# Fitting a nanobody to the helices of a Croceicoccus response regulator

A leucine juts from a helix of the target, offering a hydrophobic foothold right beside a charged glutamate. The target is a response regulatory domain-containing protein from Croceicoccus, and the binder is a nanobody. Every structure and change in binding described here is a computer model's prediction, not an experimental observation.

Target sequence: MNEAAHRPVQVLVVDDEALVAFDIADQCEAAGYEVIGPALTLNQGLELVAQHTPSLALLDINIRNELVWPLARVLRERSVPTVFISANCRHAEIDNEFTAAACLDKPINWDQVMQTVAPLLGLPYAAD

Starting nanobody: EVQLVESGGGLVQAGGSLRLSCVASGISISTLVMAWYRQPPGNERDWVATIGEEGTAYADSVKGRFTVSRDNAKNTLYLQMNSLEPEDTATYYCWDIKNDIWGQGTLVTVSS

Modelled complex:
Amino acid sequence: MNEAAHRPVQVLVVDDEALVAFDIADQCEAAGYEVIGPALTLNQGLELVAQHTPSLALLDINIRNELVWPLARVLRERSVPTVFISANCRHAEIDNEFTAAACLDKPINWDQVMQTVAPLLGLPYAAD
Amino acid sequence: EVQLVESGGGLVQAGGSLRLSCVASGISISTLVMAWYRQPPGNERDWVATIGEEGTAYADSVKGRFTVSRDNAKNTLYLQMNSLEPEDTATYYCWDIKNDIWGQGTLVTVSS
């Protein structure tokens, strides 16, 4: 009875572009996930992880005029899988510090996002 | 200069309690998201607890036994540790997450 089969999957969403953030949230909810957020600023994201334990995080890298790294660090230290969704995935931090994290390019391909997310949550690939 | 200084560590018997303090200087902690981490001897650093303005979160291994809090008037973050176990033996650090500032740590040893 200790398996996570009865817990909702909670996905943290952080993106400073409100329409993008809410579109990601809508797609997560349509997939049956609960959304933590979406947060539109780095500090909102940090406050959400102080209140919640996400199953996974979907993070933009550039959030207004700040980089997401402080939030990504706390998520990694808590062993929360992270997927970056960004217009620019070429960052040394991804290669050197966040080596287990995937980075997906904007514009968002939702099928690609779900294919990346499902195995990180221990879910089957693409409803095969 | 922003500094975080932990204190309150020591030797305690299993089942005992300790309260750790993290005194901040050079920055107000009242609006910060802060965390406690611990590093057991010879192991990697583990998350213990996080506190923001609106709530707290805890690692499963410490839920119900540890409580994080802060006293804004004293600019101090606390970790109350109850029902201590030998597995809680570690150096405990406080962390200002956004500014990436760590304290130097305080050693807690829990003997059986």

Residues are numbered sequentially along each chain, not by an antibody scheme. At the start, that leucine, target Leu46, meets binder Val33 and Lys98. The nanobody's CDR2 loop hydrogen-bonds to target Glu47 and Ala50, CDR3 covers target Val74, and the framework reaches target Glu77 and Arg78. All substitutions are in the binder, and each variant is built on the baseline, the best design so far.

## Variant 1

Problem: What happens when I51Y in CDR2 is combined with I97R and D100G in CDR3?

Solution: The variant is less likely to bind, by the model, and is dropped. Binder Ile97 rests against target Val74 in the baseline, while Ile51 and Asp100 only graze the target. The variant has no reliable placement, so its contacts are unknown. A charged arginine may suit the valine poorly, but no substitution is tested alone.

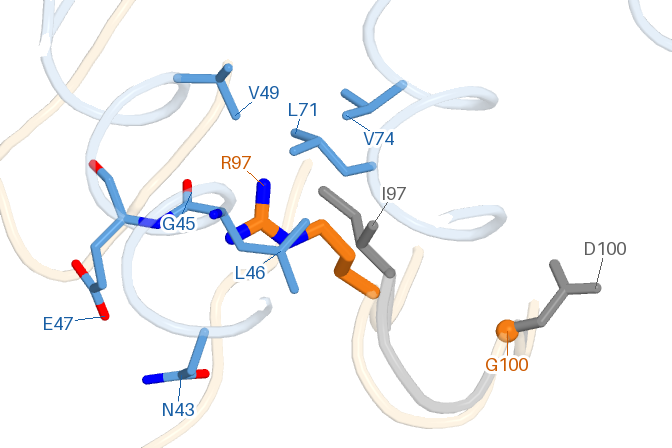
I97R and D100G are overlaid on the baseline pose near target Leu46 and Val74, with old side chains gray, new ones orange and target residues blue. Dashes in these pictures mark polar contacts in a single prediction; some don't hold up in repeat predictions, and the text doesn't count them.

## Variant 2

Problem: How does the design fare with V33D in CDR1 and K98S in CDR3?

Solution: By the model, binding becomes far less likely, so the baseline stays. Binder Val33 normally lies against target Leu46 and Glu47, and binder Lys98 touches Leu46 while forming a salt bridge with target Glu66. No dependable complex emerges. Aspartate plausibly brings an unwelcome charge beside Glu47, and serine is probably too short to cover the leucine.

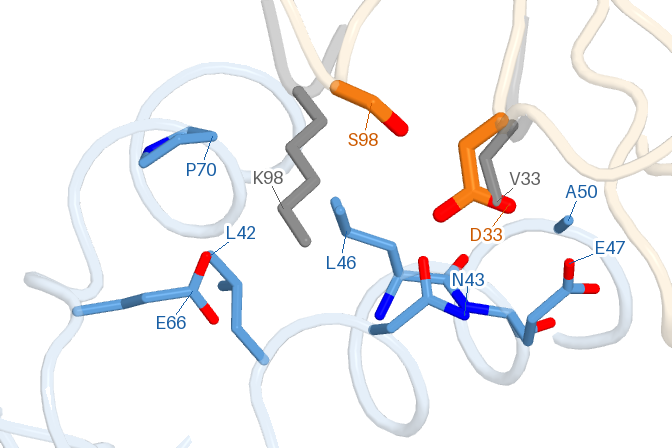
V33D and K98S are laid onto the baseline pose beside target Leu46, Glu47 and Glu66.

## Variant 3

Problem: What do E54D and T56S, both in CDR2, do?

Solution: They leave the nanobody less likely to bind, by the model, and are discarded. Binder Glu54 only brushes target Glu47 and Gln51, and binder Thr56 shares a backbone-to-backbone hydrogen bond with target Ala50. The new arrangement is uncertain. Both substitutions preserve side-chain chemistry, and the old contacts do not explain the loss.

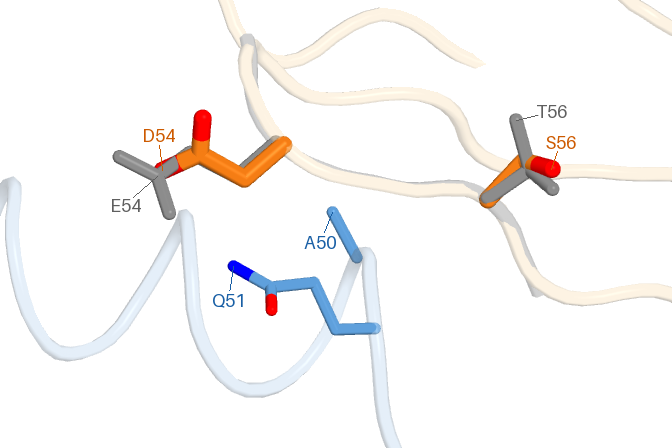
E54D and T56S are shown with target Ala50 and Gln51.

## Variant 4

Problem: How does CDR2 respond to G52T and G55S?

Solution: The model rates this variant less likely to bind, and both glycines stay. Binder Gly52 skims target Glu47 and Ala50, and binder Gly55 skims Ala50 and Gln51. The variant cannot be placed with confidence. Added side chains may crowd the helix or restrict a loop shape that glycine permits.

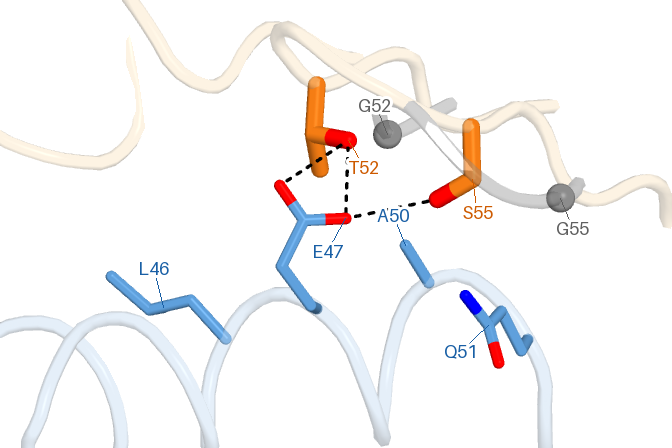
G52T and G55S appear beside target Glu47, Ala50 and Gln51.

## Variant 5

Problem: What follows from E53Y and T56M in CDR2, with W95V in CDR3?

Solution: Binding is less likely, by the model, and the baseline holds. Binder Glu53 makes a backbone hydrogen bond to target Glu47 despite their like charges, binder Thr56 bonds to target Ala50, and binder Trp95 lies on target Arg73 and Val74. The new contacts are unresolved. Tyrosine should remove the repulsion, but losing the broad tryptophan ring may cost more.

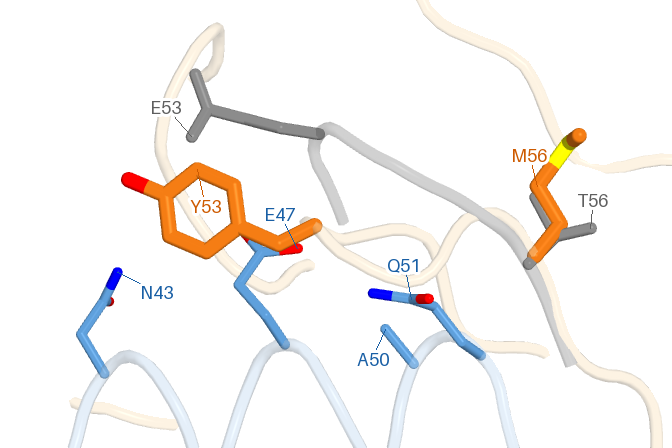
E53Y and T56M are superimposed on the baseline pose near target Asn43, Glu47 and Ala50.

## Variant 6

Problem: Do G52I in CDR2 and K98L in CDR3 raise or lower the chance of binding?

Solution: This pair is far less likely to bind, by the model, and is set aside. No clear binding geometry is found. Leucine at binder position 98 could still touch target Leu46 but cannot pair with target Glu66. Isoleucine also adds branched bulk where binder Gly52 approaches the helix, so either substitution could be responsible.

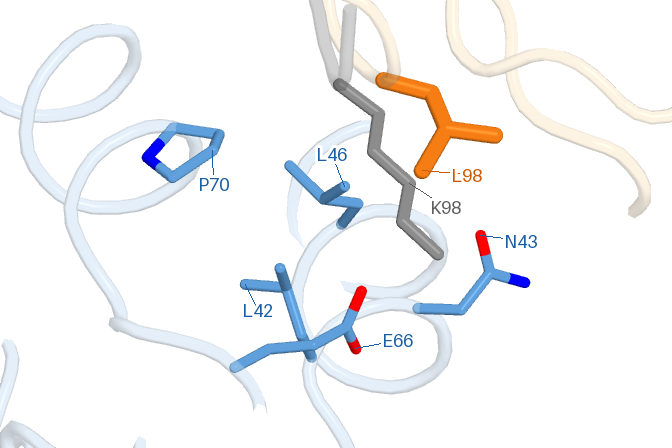
K98L is drawn on the baseline pose with target Leu46, Glu66 and Pro70.

## Variant 7

Problem: What is the effect of G55D in CDR2 with K98E in CDR3?

Solution: The model finds binding far less likely, leaving the starting design as the baseline. Glutamate reverses the charge that pairs with target Glu66, and aspartate replaces a glycine close to target Ala50 and Gln51. With no trustworthy structure for the variant, repulsion from this acidic part of the target is a reasonable inference only.

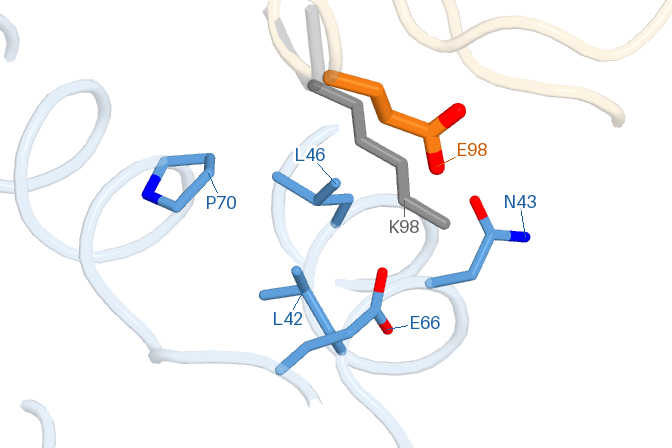
K98E is overlaid on the baseline pose near target Leu46 and Glu66.

## Variant 8

Problem: How does the design fare with E54S in CDR2 and I97V in CDR3?

Solution: It is far more likely to bind, by the model, and becomes the baseline. Where binder Glu54 hardly met target Glu47, Ser54 hydrogen-bonds to it through both backbone and side chain. A small hydroxyl plausibly suits that carboxylate better than another acid does. Binder Val97 sits against target Leu46, whereas Ile97 lay on target Val74.

The whole nanobody shifts. Binder Thr31 and Val33 gain contact with target Asn43, and binder Tyr37 leaves target Glu77 to hydrogen-bond with the backbone of target Ala50. Binder Trp47 comes off target Arg78, and binder Thr50 off target Ala50. The credit cannot be divided between the substitutions.

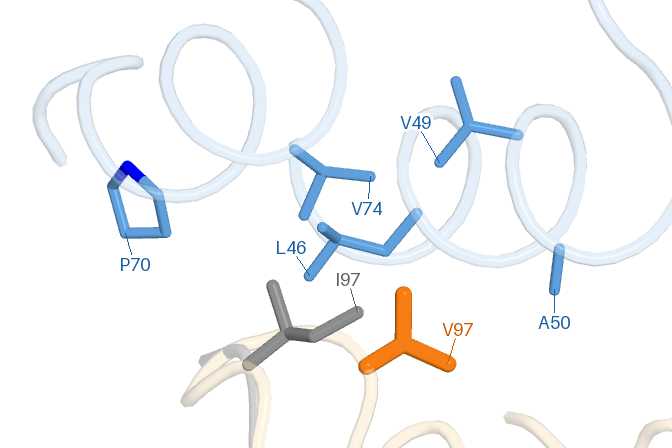
I97V is shown among target Leu46, Ala50 and Val74.

## Variant 9

Problem: What happens with T31N, A57K and K98Y, one in each CDR?

Solution: By the model, the result is far less likely to bind, and it is not kept. In the baseline, binder Thr31 makes a backbone hydrogen bond to target Asn43, and binder Ala57 grazes target Gln51. Binder Lys98 spans target Leu46 and Pro70 and pairs with Glu66. Tyrosine cannot keep that salt bridge, but the variant's placement is uncertain and any of the three could matter.

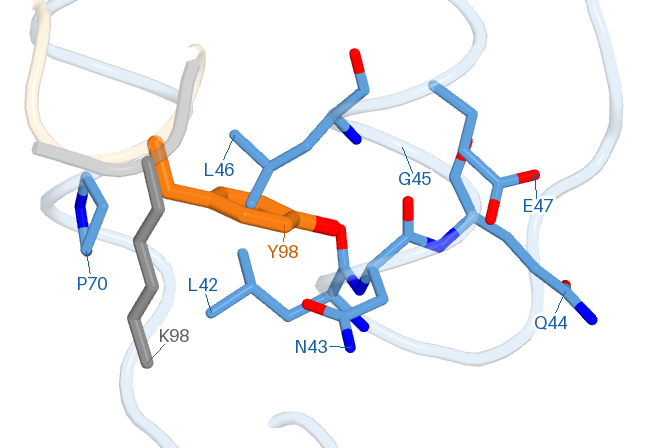
K98Y is laid onto the baseline pose near target Asn43, Leu46 and Pro70.

## Variant 10

Problem: What if A57K and K98Y come with S28T in CDR1?

Solution: Binding is again far less likely, by the model, and the baseline is unchanged. Binder Ser28 has no lasting contact with the target, and the variant yields no convincing complex. Suspicion falls on the two substitutions shared with variant 9.

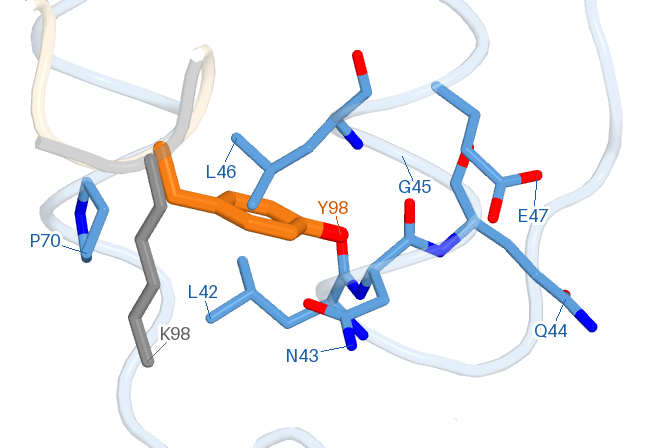
K98Y is drawn on the baseline pose beside target Leu42, Leu46 and Pro70.

## Variant 11

Problem: What do A57K and K98Y do on their own?

Solution: The pair makes the nanobody far less likely to bind, by the model, and is rejected here. The loss therefore needs no CDR1 substitution. The new contacts are unknown, but giving up the salt bridge to target Glu66, or putting a long, charged lysine near target Gln51, could be the cause.

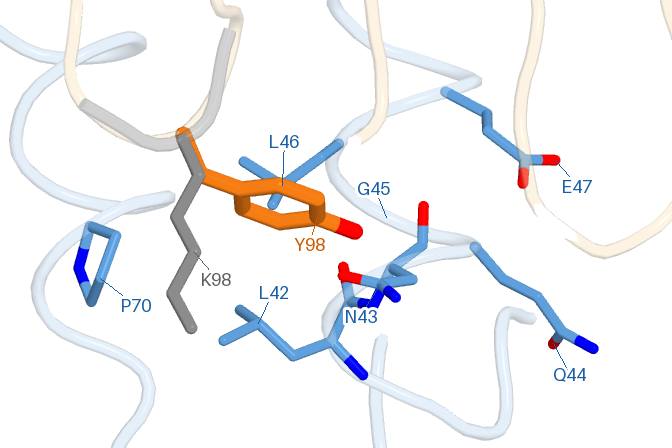
K98Y is superimposed on the baseline pose with target Leu46, Glu47 and Pro70.

## Variant 12

Problem: How does the design respond to S28T with A57K?

Solution: The model judges it far less likely to bind, so variant 8 remains the baseline. Binder Lys98 is intact, yet no reliable pose appears. This suggests that Lys57 is unfavorable in this setting, although S28T is not ruled out. The faint contact of binder Ala57 with target Gln51 does not explain so large a drop.

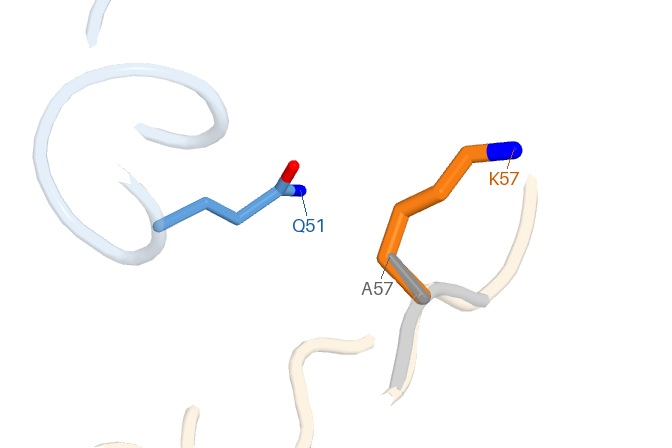
A57K is overlaid on the baseline pose next to target Gln51.

## Variant 13

Problem: What if A57K and K98Y come with L32D in CDR1?

Solution: This variant is more likely to bind, by the model, and all three substitutions enter the baseline. Binder Tyr98 lies on target Leu46 and Pro70, nonpolar partners well suited to a ring, without the salt bridge to Glu66. Binder Thr50 and Val97 gain packing against target Ala50, and binder Asp100 against target Val74. Binder Thr31 loses its bond to target Asn43, and binder Glu53 lets go of target Thr41 and Gln44.

Only L32D separates this design from variant 11, so it turns a large predicted loss into a gain. Yet neither Leu32 nor Asp32 steadily touches the target, and nor does Lys57. Direct contacts do not explain the rescue; an effect on loop shape or charge balance is possible.

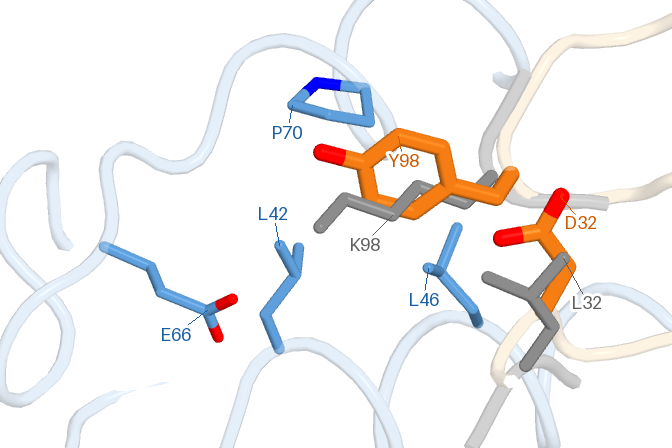
K98Y and L32D are shown with target Leu46, Glu66 and Pro70.

## Variant 14

Problem: What comes of V33Y in CDR1, with T50R and G52K in CDR2?

Solution: Binding becomes far less likely, by the model, and none is kept. Binder Val33 nestles against target Asn43, Leu46 and Glu47, binder Thr50 meets target Ala50, and binder Gly52 skims Glu47. The variant has no settled placement. All three substitutions add bulk against one helix, which probably leaves too little room.

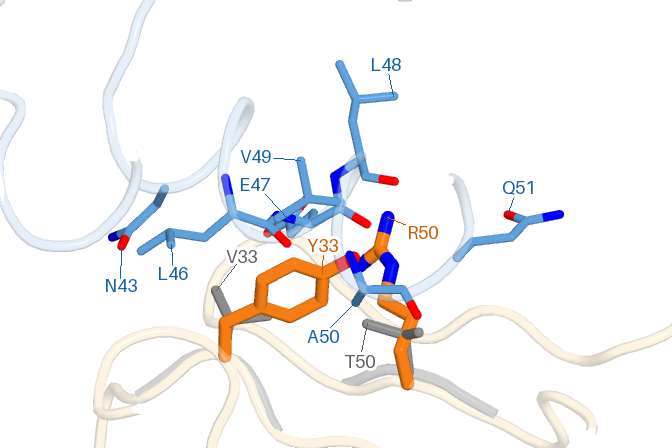
V33Y and T50R are laid onto the baseline pose along target Leu46, Glu47 and Ala50.

## Variant 15

Problem: How do G52R in CDR2 and Y98G in CDR3 affect the design?

Solution: They make it far less likely to bind, by the model, and the baseline stands. Glycine removes the ring covering target Leu46 and Pro70. Arginine could in principle pair with target Glu47, but no dependable structure supports that. Lost packing, crowding at binder position 52, or both may be at work.

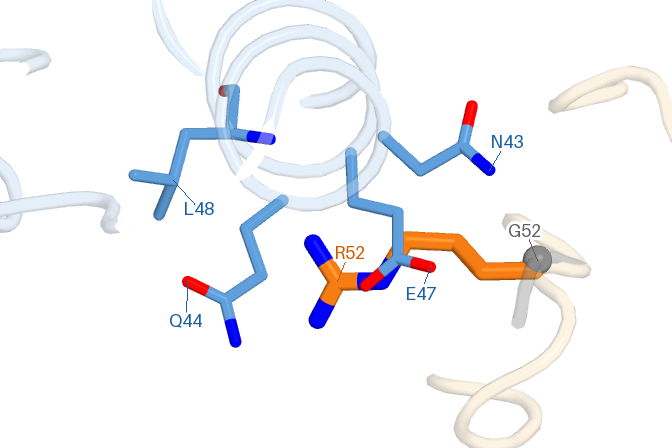
G52R is drawn on the baseline pose near target Asn43, Gln44 and Glu47.

## Variant 16

Problem: What is the effect of S54K in CDR2 with Y98V in CDR3?

Solution: The model considers this variant far less likely to bind, and it is dropped. Binder Ser54 hydrogen-bonds to target Glu47, and lysine, despite its complementary charge, may be too long to do likewise. Valine probably covers target Leu46 and Pro70 less well than tyrosine. Both ideas are tentative, since the new geometry is unresolved.

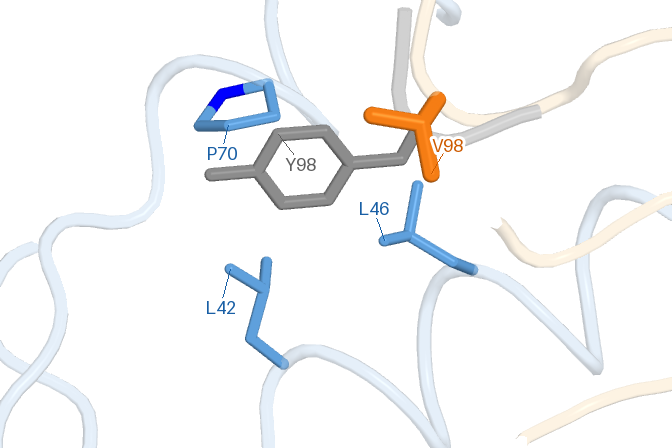
Y98V appears with target Leu42, Leu46 and Pro70.

## Variant 17

Problem: What happens when CDR3 takes W95L and D100Y?

Solution: The nanobody is less likely to bind, by the model, so the baseline stays. Binder Trp95 reaches target Ala50, Val74 and Arg78, whereas Leu95 makes no steady contact. Binder Tyr100 lies against target Val74 and Glu77, removing the like-charge pairing of Asp100 with that glutamate. Target Ala50 gains binder Trp47 but loses binder Thr50 and Val97. Losing the tryptophan's bridge between the helices seems to outweigh any relief from repulsion.

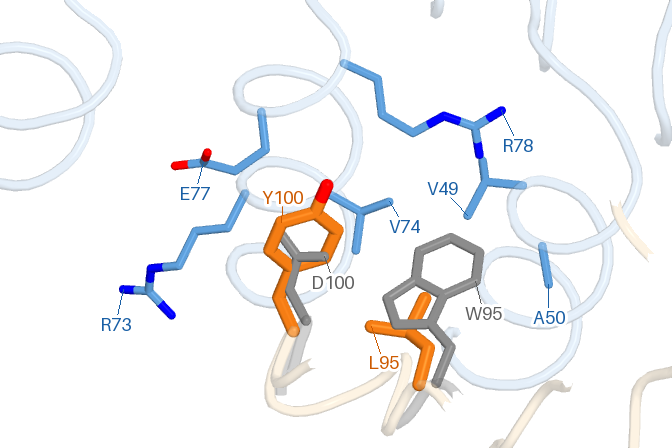
W95L and D100Y are shown among target Ala50, Val74, Glu77 and Arg78.

## Variant 18

Problem: Do V33A in CDR1 and E53L in CDR2 help or hinder?

Solution: By the model, they make binding far less likely, and neither is carried forward. Binder Val33 fits against target Asn43, Leu46 and Glu47, while binder Glu53 hydrogen-bonds to Asn43 and, through its backbone, to Glu47. The variant cannot be reliably positioned. Alanine probably leaves a gap, and a leucine side chain cannot hydrogen-bond to the asparagine.

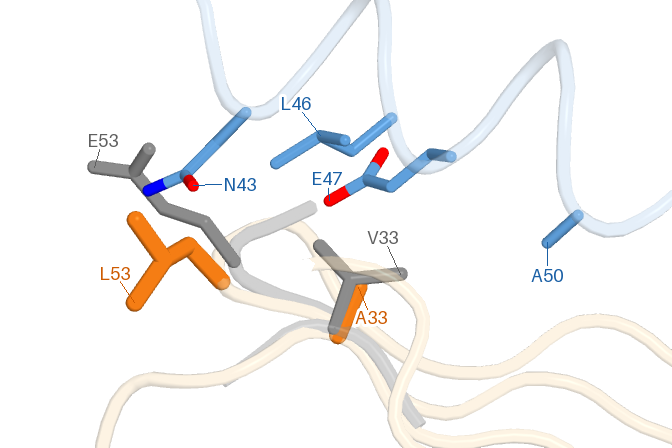
V33A and E53L are overlaid on the baseline pose beside target Asn43, Leu46 and Glu47.

## Variant 19

Problem: What follows from T50A in CDR2, with W95Y and D100W in CDR3?

Solution: This combination is far less likely to bind, by the model, and the baseline is retained. Binder Thr50 and Trp95 both touch target Ala50, and binder Trp95 and Asp100 both touch target Val74. No clear complex is predicted. Smaller residues at binder positions 50 and 95 may loosen this packing, while tryptophan at 100 may crowd it.

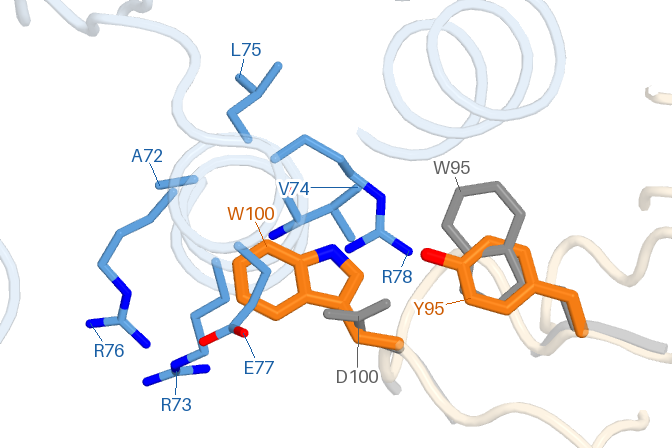
W95Y and D100W are laid onto the baseline pose near target Val74, Glu77 and Arg78.

## The best design

Variant 13 is the best overall and, by the model, far more likely to bind than the start. It carries L32D, E54S, A57K, I97V and K98Y, and its interface is predicted with confidence.

Final nanobody: EVQLVESGGGLVQAGGSLRLSCVASGISISTDVMAWYRQPPGNERDWVATIGESGTKYADSVKGRFTVSRDNAKNTLYLQMNSLEPEDTATYYCWDVYNDIWGQGTLVTVSS

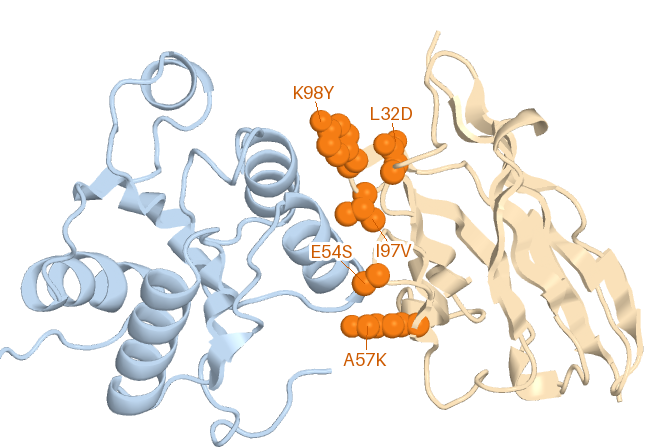
The whole final complex is shown with the target pale blue, the binder pale orange and the side chains that differ from the start as orange spheres.

## What this target wants from a binder

The predictions favor nonpolar cover across two helices. Binder Val33, Val97 and Tyr98 surround target Leu46, with the tyrosine extending to target Pro70. The large ring of binder Trp95 spans target Ala50, Val74 and Arg78, while binder Thr50 and Asp100 add packing nearby.

They also favor well-placed hydrogen bonds around that patch: a short hydroxyl at binder position 54 for target Glu47, binder Glu53 for target Asn43 and Glu47, and framework Tyr37 for the backbone of target Ala50. Binder position 98 depends on its setting. Lysine supplies a salt bridge to target Glu66, while tyrosine with Lys57 is favored only alongside Asp32, among the combinations tried.

The predictions disfavor variants that replace binder Gly52 or Gly55, change the size or charge of Val33, shrink Trp95, or put a small, aliphatic or acidic residue at position 98. These substitutions all come in combinations, so each warning is an inference about its position.